The target is an antitoxin of the ribbon-helix-helix family, from a toxin-antitoxin system in FCB group bacteria, and the sequence used may be just one domain of it. The site is a mostly helical surface where nonpolar side chains lie among charged ones.

Target sequence: MNKQMKYLVEGITKDIIAYLMEDNRCDLSTALKEFYNSETFAKLSDESTGLYIESSAYVYEMLKGELKFGEI

The binder is a 126-residue nanobody, which starts as: EVQLQASGGGLVQAGGSLRLSCAASGRTSNIAAMAWFRQAPGKEREFVTAIIVSSGSTSYTDSVKGRFTISRDNAKNTVYLEMNSLKPEDTAVYYCATVLDLSDDPNSPIRLEMYWGQGTQVTVSS

The predicted pose of the binder on its target:
């Protein structure tokens, strides 16, 4: 999309990848696969959701809900 | 700080093969993983595969398992994506990426940076 949105999405993404690695003790390749294949990432990348304005912690809580119960 | 040069894309018939390459230059000593992503028209960027520099461990998205292979030339900071049994669904712009681990020590929060290359077009005709 635009440069500002890309910057915000990338910042949240790198934080979430780090959180996944720390919390689940998984390697980087697993964390990349899990997040980028998630519905949470699809929504983060969708300009219409506005999710990219939220904090990394907020988005990460969404991801944890999705992975635990299979939906957001 | 890291520059990525991807190449090897092109037009191929279904069932065919291609080999993509991506060379990293600049601050390469902190590279922890190298990865391939793709984006088809009207779709979100999708993870394809990644390789961990230190261990050689790999992950693949399910739709490419058994058909795609990631490998790395440690001496040249170059990754390859060998794509076999290509399908029209594999048509996309393919991006390579690097993930740098800039963490200060094991007790500190993990600090990552991601760098993206220019895409290379892969078109698979039916």

Numbering runs sequentially along each chain and follows no antibody scheme. All structures and outcomes here are computed predictions, with nothing measured. Each variant is built on, and compared with, the best design so far, called the parent sequence.

The first variant changes A to V at position 33, in CDR1, where the alanine rests against target L28. This is predicted to diminish binding. The valine still reaches L28, and binder W116 gains contact with target Y36, but binder I52 comes away from L28 and binder S59 loses its hydrogen bonds to target S29. The extra bulk probably nudges CDR2 out of place, and the alanine stays.

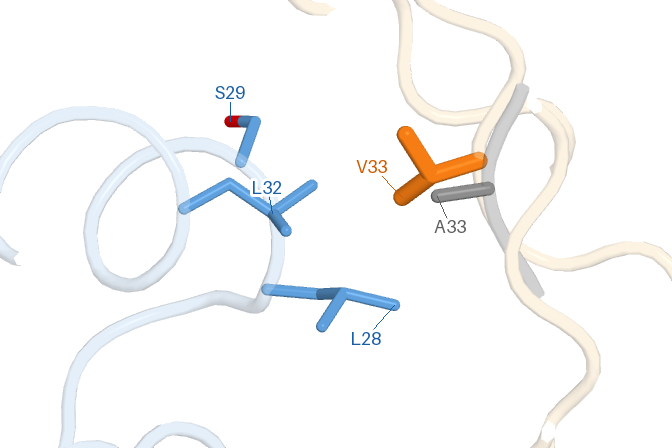
A to V at position 33 beside target L28, S29 and L32, with the old side chain gray, the new one orange and target residues blue. Each close-up shows one of several predicted models, with close polar atoms joined by dashes; some don't hold up in repeat predictions, and the text doesn't count them.

Next come S to M at position 59 and E to N at position 113. In CDR2, S59 hydrogen-bonds to the side chain and backbone of target S29 and lies against target K33, while E113 in CDR3 forms a salt bridge with target K14. The modelled interface deteriorates sharply, and no reliable pose emerges. Methionine lacks the hydroxyl and asparagine lacks the charge, so either could be responsible.

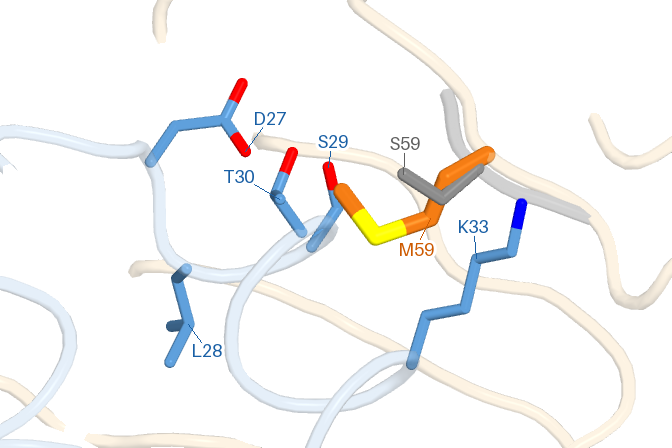
S to M at position 59, overlaid on the parent's pose near target S29, T30 and K33.

V to S at position 99 alters a CDR3 residue that sits against target L28. The substitution is predicted to diminish binding greatly, leaving the nanobody without a dependable placement. A small polar serine is likely a poor cover for a leucine that the valine helps shield from water.

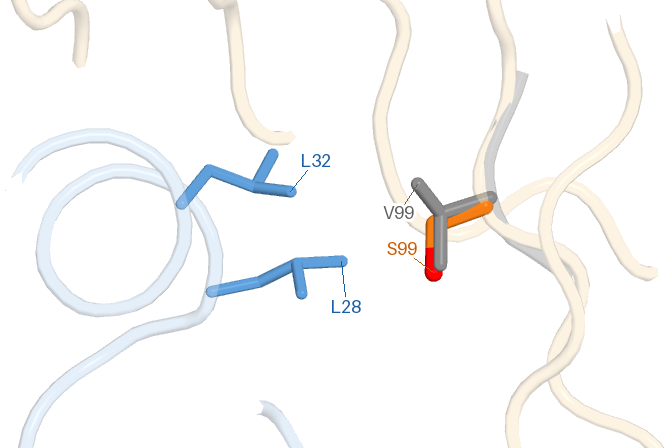
V to S at position 99, overlaid on the parent's pose with target L28 and L32.

Farther along CDR3, L to E at position 112 replaces a leucine nestled against target I17 and A18. Here the modelled interface deteriorates so far that the complex cannot be placed with confidence. Although target K14 is nearby, the immediate partners are nonpolar, and burying a carboxylate against them is probably costly.

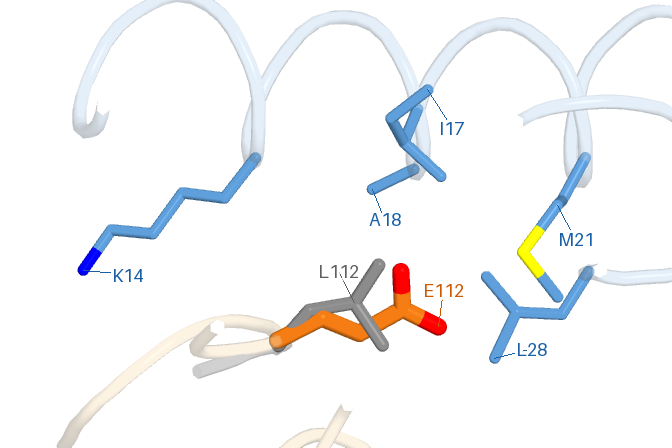
L to E at position 112, overlaid on the parent's pose among target K14, I17, A18 and M21.

S to R at position 59 changes the serine bonded to target S29, this time on its own. Predicted binding is greatly diminished, with no trustworthy pose. Arginine is much longer than serine and brings a positive charge close to target K33, so crowding and repulsion are both plausible causes.

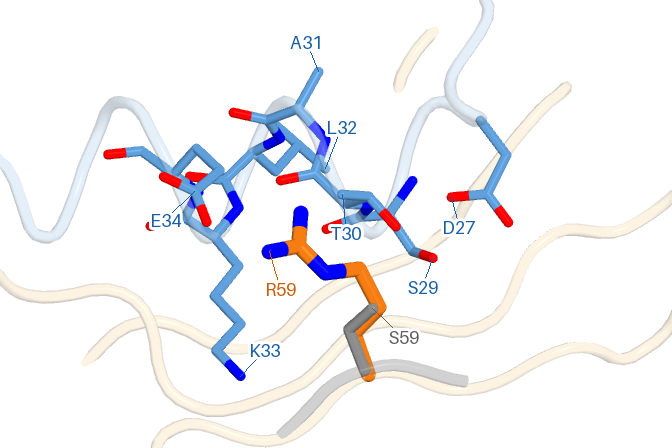
S to R at position 59, overlaid on the parent's pose near target S29, K33 and E34.

Another variant combines S to P at position 59 with L to R at position 112, changing the partners of target S29 and of target I17 and A18. The modelled interface deteriorates severely and yields no settled arrangement. Proline has no hydroxyl and can disturb a beta strand, while arginine puts a charge on a nonpolar patch. Their effects cannot be separated.

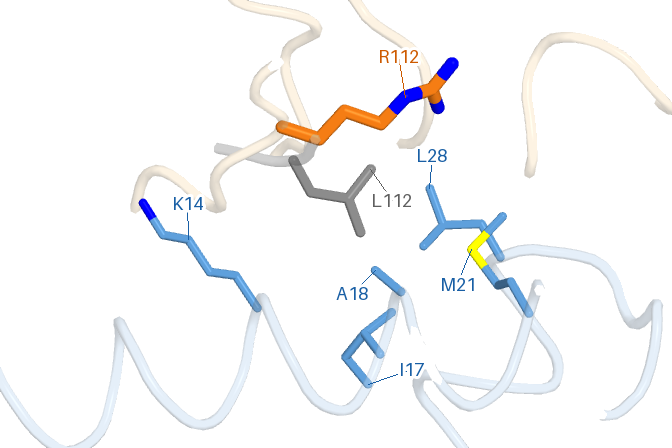
L to R at position 112, overlaid on the parent's pose near target K14, I17 and A18.

I to V at position 110 is then paired with L to R at position 112. Binder I110 lies across target A18, M21 and E22 and hydrogen-bonds to E22 through its backbone, while L112 covers neighbouring I17 and A18. The pair is predicted to diminish binding heavily, again without a credible pose. Arginine seems the likelier cause, since valine only removes a carbon, but neither is tested alone.

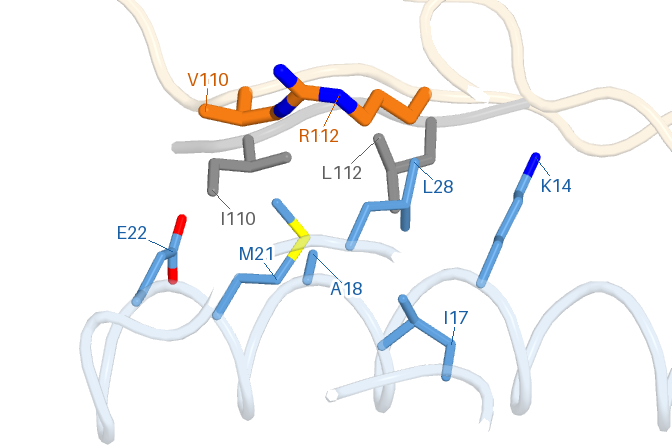
I to V at position 110 and L to R at position 112, overlaid on the parent's pose along target I17, A18, M21 and E22.

S to Y at position 59 comes with M to L at position 114. The serine bonds to target S29, whereas the CDR3 methionine only grazes target T13, L32 and Y36. There is a steep deterioration in the modelled interface, and the binder's position becomes uncertain. Tyrosine has a hydroxyl, but at the end of a large ring, probably too far out to stand in for serine's. The leucine may also contribute.

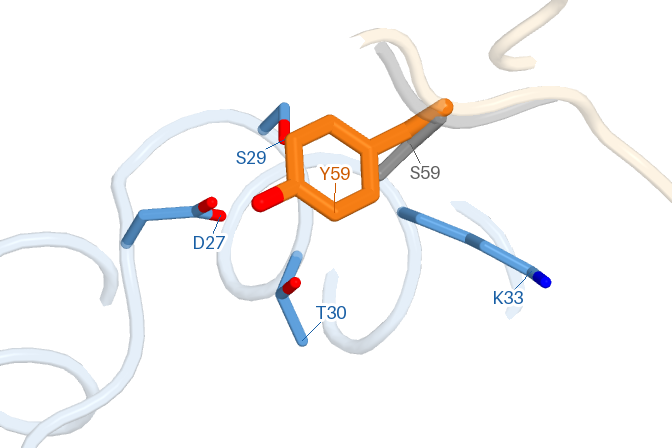
S to Y at position 59, overlaid on the parent's pose near target D27, S29, T30 and K33.

S to F at position 59, made alone, puts an aromatic ring where the serine meets target S29 and K33. This is predicted to diminish binding drastically, and no convincing pose is found. Phenylalanine is uncharged, so repulsion cannot explain all the trouble at this position. The simplest reading is that the spot needs a small side chain able to hydrogen-bond.

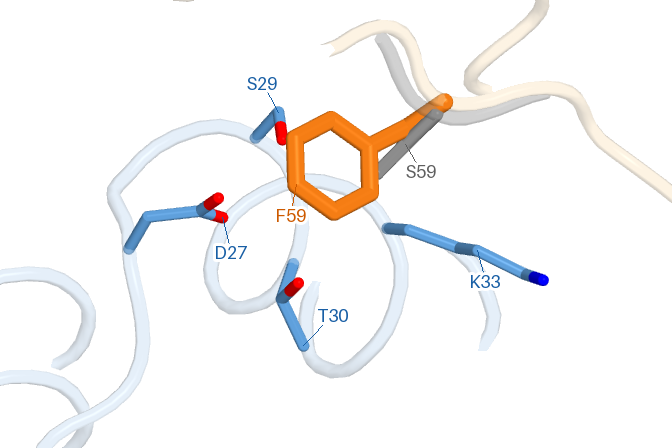
S to F at position 59, overlaid on the parent's pose beside target S29, T30 and K33.

I to L at position 110 and L to Q at position 112 change the CDR3 pair covering target I17, A18, M21 and E22. The modelled interface deteriorates greatly, though a pose remains to inspect. L110 keeps A18 and M21 but loses E22, backbone bond included, and Q112 merely brushes target K14, I17, M21 and L28. Binder E113 loses its salt bridge and binder S59 its bond to the target S29 side chain, while binder E44 picks up target A42. The loop appears less well seated, perhaps because glutamine is too polar, though the change of branching at 110 may matter too.

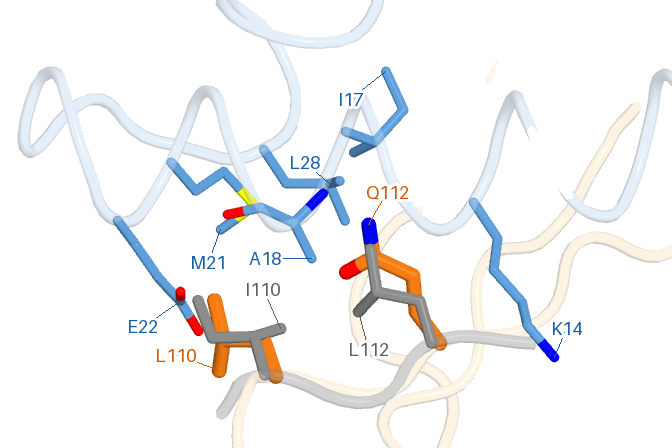
I to L at position 110 and L to Q at position 112, with target K14, I17, A18, M21 and E22.

A to E at position 33, the alanine against target L28, is combined with L to M at position 112, the leucine against target I17 and A18. Together they are predicted to diminish binding substantially, and the pose is no longer reliable. Methionine is a mild replacement, so suspicion falls more on the larger, charged glutamate beside L28. That is only an inference, and like every variant so far, this one is dropped.

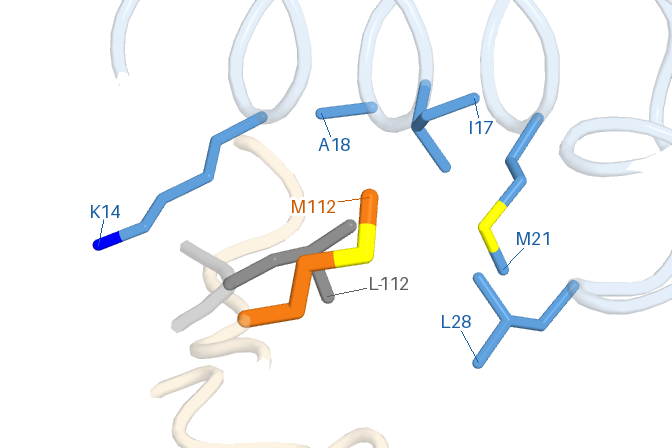
L to M at position 112 near target I17, A18 and M21.

N to S at position 30 and P to R at position 109 come next. N30, in CDR1, has no consistent contact with the target, and P109, in CDR3, just skims target E22. The modelled interface improves, and this variant becomes the parent sequence. S30 remains out of contact, R109 lightly brushes target Y19 and E22, and binder S59 loses its bond to the backbone of target S29. Attraction between the arginine and E22 is conceivable, but the contacts do not explain the gain.

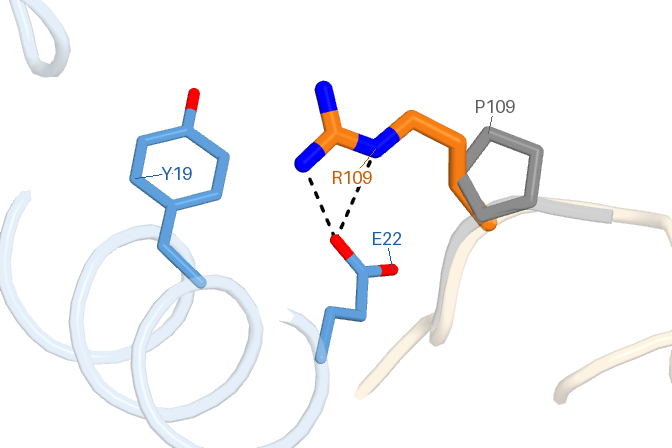
P to R at position 109 beside target Y19 and E22.

D to S at position 104 changes a CDR3 residue with no regular target partner. Predicted binding is essentially unchanged. The serine makes no lasting contact either, suggesting that this charge matters little to the interface, and the parent sequence is kept.

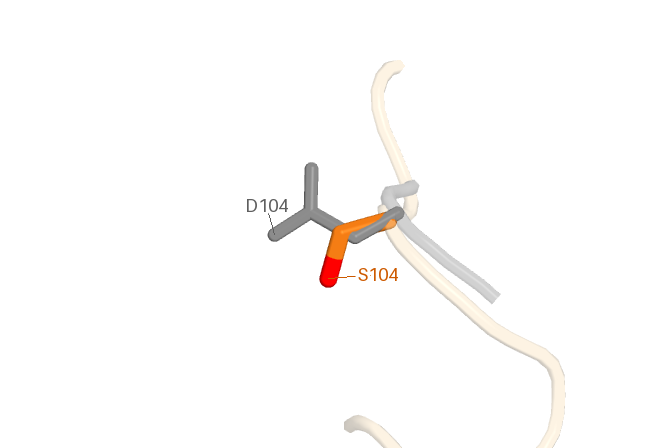
D to S at position 104, with no target residue close enough to draw.

M to I at position 114 replaces a methionine that, in this parent, is in marginal contact with target L32 and Y36. The modelled interface holds about level. The isoleucine settles against target K14 and binder T61 gains a hydrogen bond to target N37, but binder F47 loses target Y36. The gains and loss may cancel, and the methionine stays.

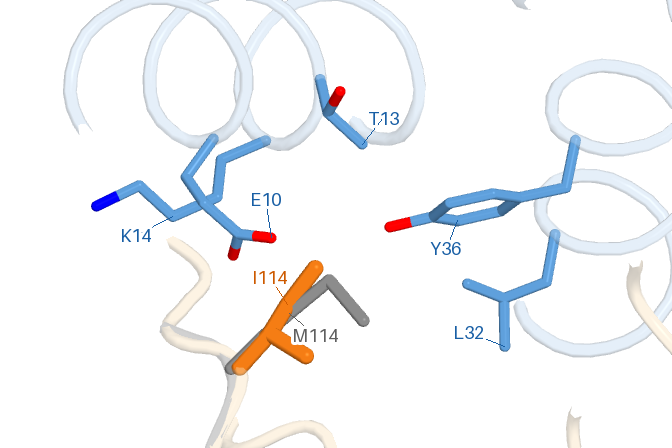
M to I at position 114 among target T13, K14, L32 and Y36.

I to D at position 52 alters a CDR2 residue that leans on target L28 and S29. The substitution is predicted to boost binding greatly, and it is carried forward. D52 lies against target D27 and hydrogen-bonds to the backbone of target L28. Binder S55 and S57 now bond to D27, and S57 also bonds to target S29, while S59 gives up its bond to the S29 side chain. Two aspartates this close would ordinarily repel, but the new hydrogen bonds apparently outweigh that. A short polar side chain may let CDR2 close onto this stretch of the target, reaching backbone that isoleucine's side chain cannot bond to.

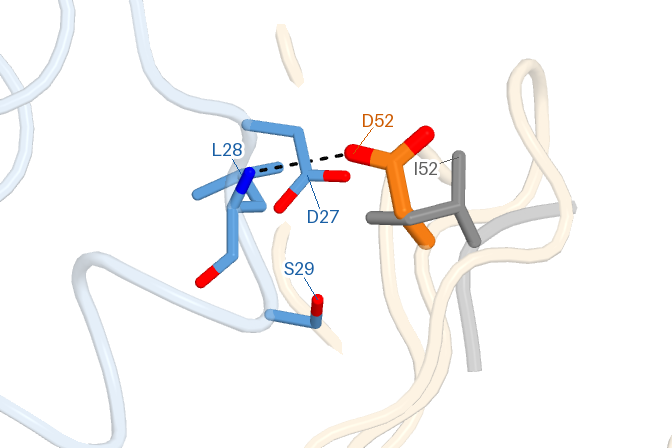
I to D at position 52 with target D27, L28 and S29.

On that parent, S to A at position 108 is joined by R to P at position 109. S108 has no stable target contact, and R109 only glances off target E22. Predicted binding stays about where it was. A108 is likewise out of contact and P109 skims E22, so the arginine seems dispensable in this background, which casts doubt on crediting it with the earlier gain. Neither substitution is kept.

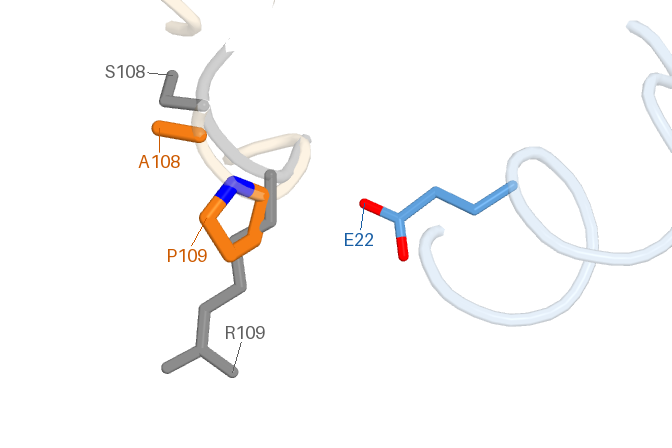
S to A at position 108 and R to P at position 109, with target E22.

The best design overall therefore carries N to S at position 30, I to D at position 52 and P to R at position 109. Its modelled interface is confident and greatly improved over the start, with binder S59 once more bonded to the backbone of target S29.

Final sequence: EVQLQASGGGLVQAGGSLRLSCAASGRTSSIAAMAWFRQAPGKEREFVTAIDVSSGSTSYTDSVKGRFTISRDNAKNTVYLEMNSLKPEDTAVYYCATVLDLSDDPNSRIRLEMYWGQGTQVTVSS

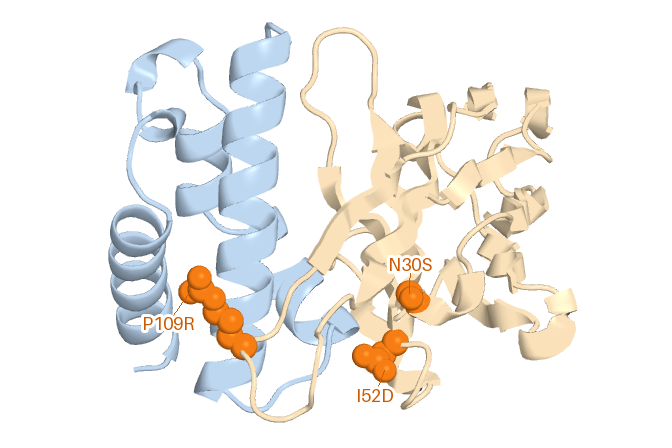
The whole final complex, with the target pale blue, the binder pale orange and the side chains that differ from the start as orange spheres.

For this target, the predictions favor nonpolar side chains over the nonpolar patches: a small A33 and a hydrophobic V99 against target L28, and I110 and L112 across target I17, A18, M21 and E22. Binder framework residues F37 and F47 cover target Y36 and E113 pairs with target K14, though none of these three is tested alone. Around target D27, the L28 backbone and S29, the models prefer short hydrogen-bonding side chains, namely binder D52, S55, S57 and S59. Binder positions 104, 108, 109 and 114 look more tolerant. The predictions argue against added bulk at binder positions 33 and 59, and against polar or charged replacements at 99 and 112.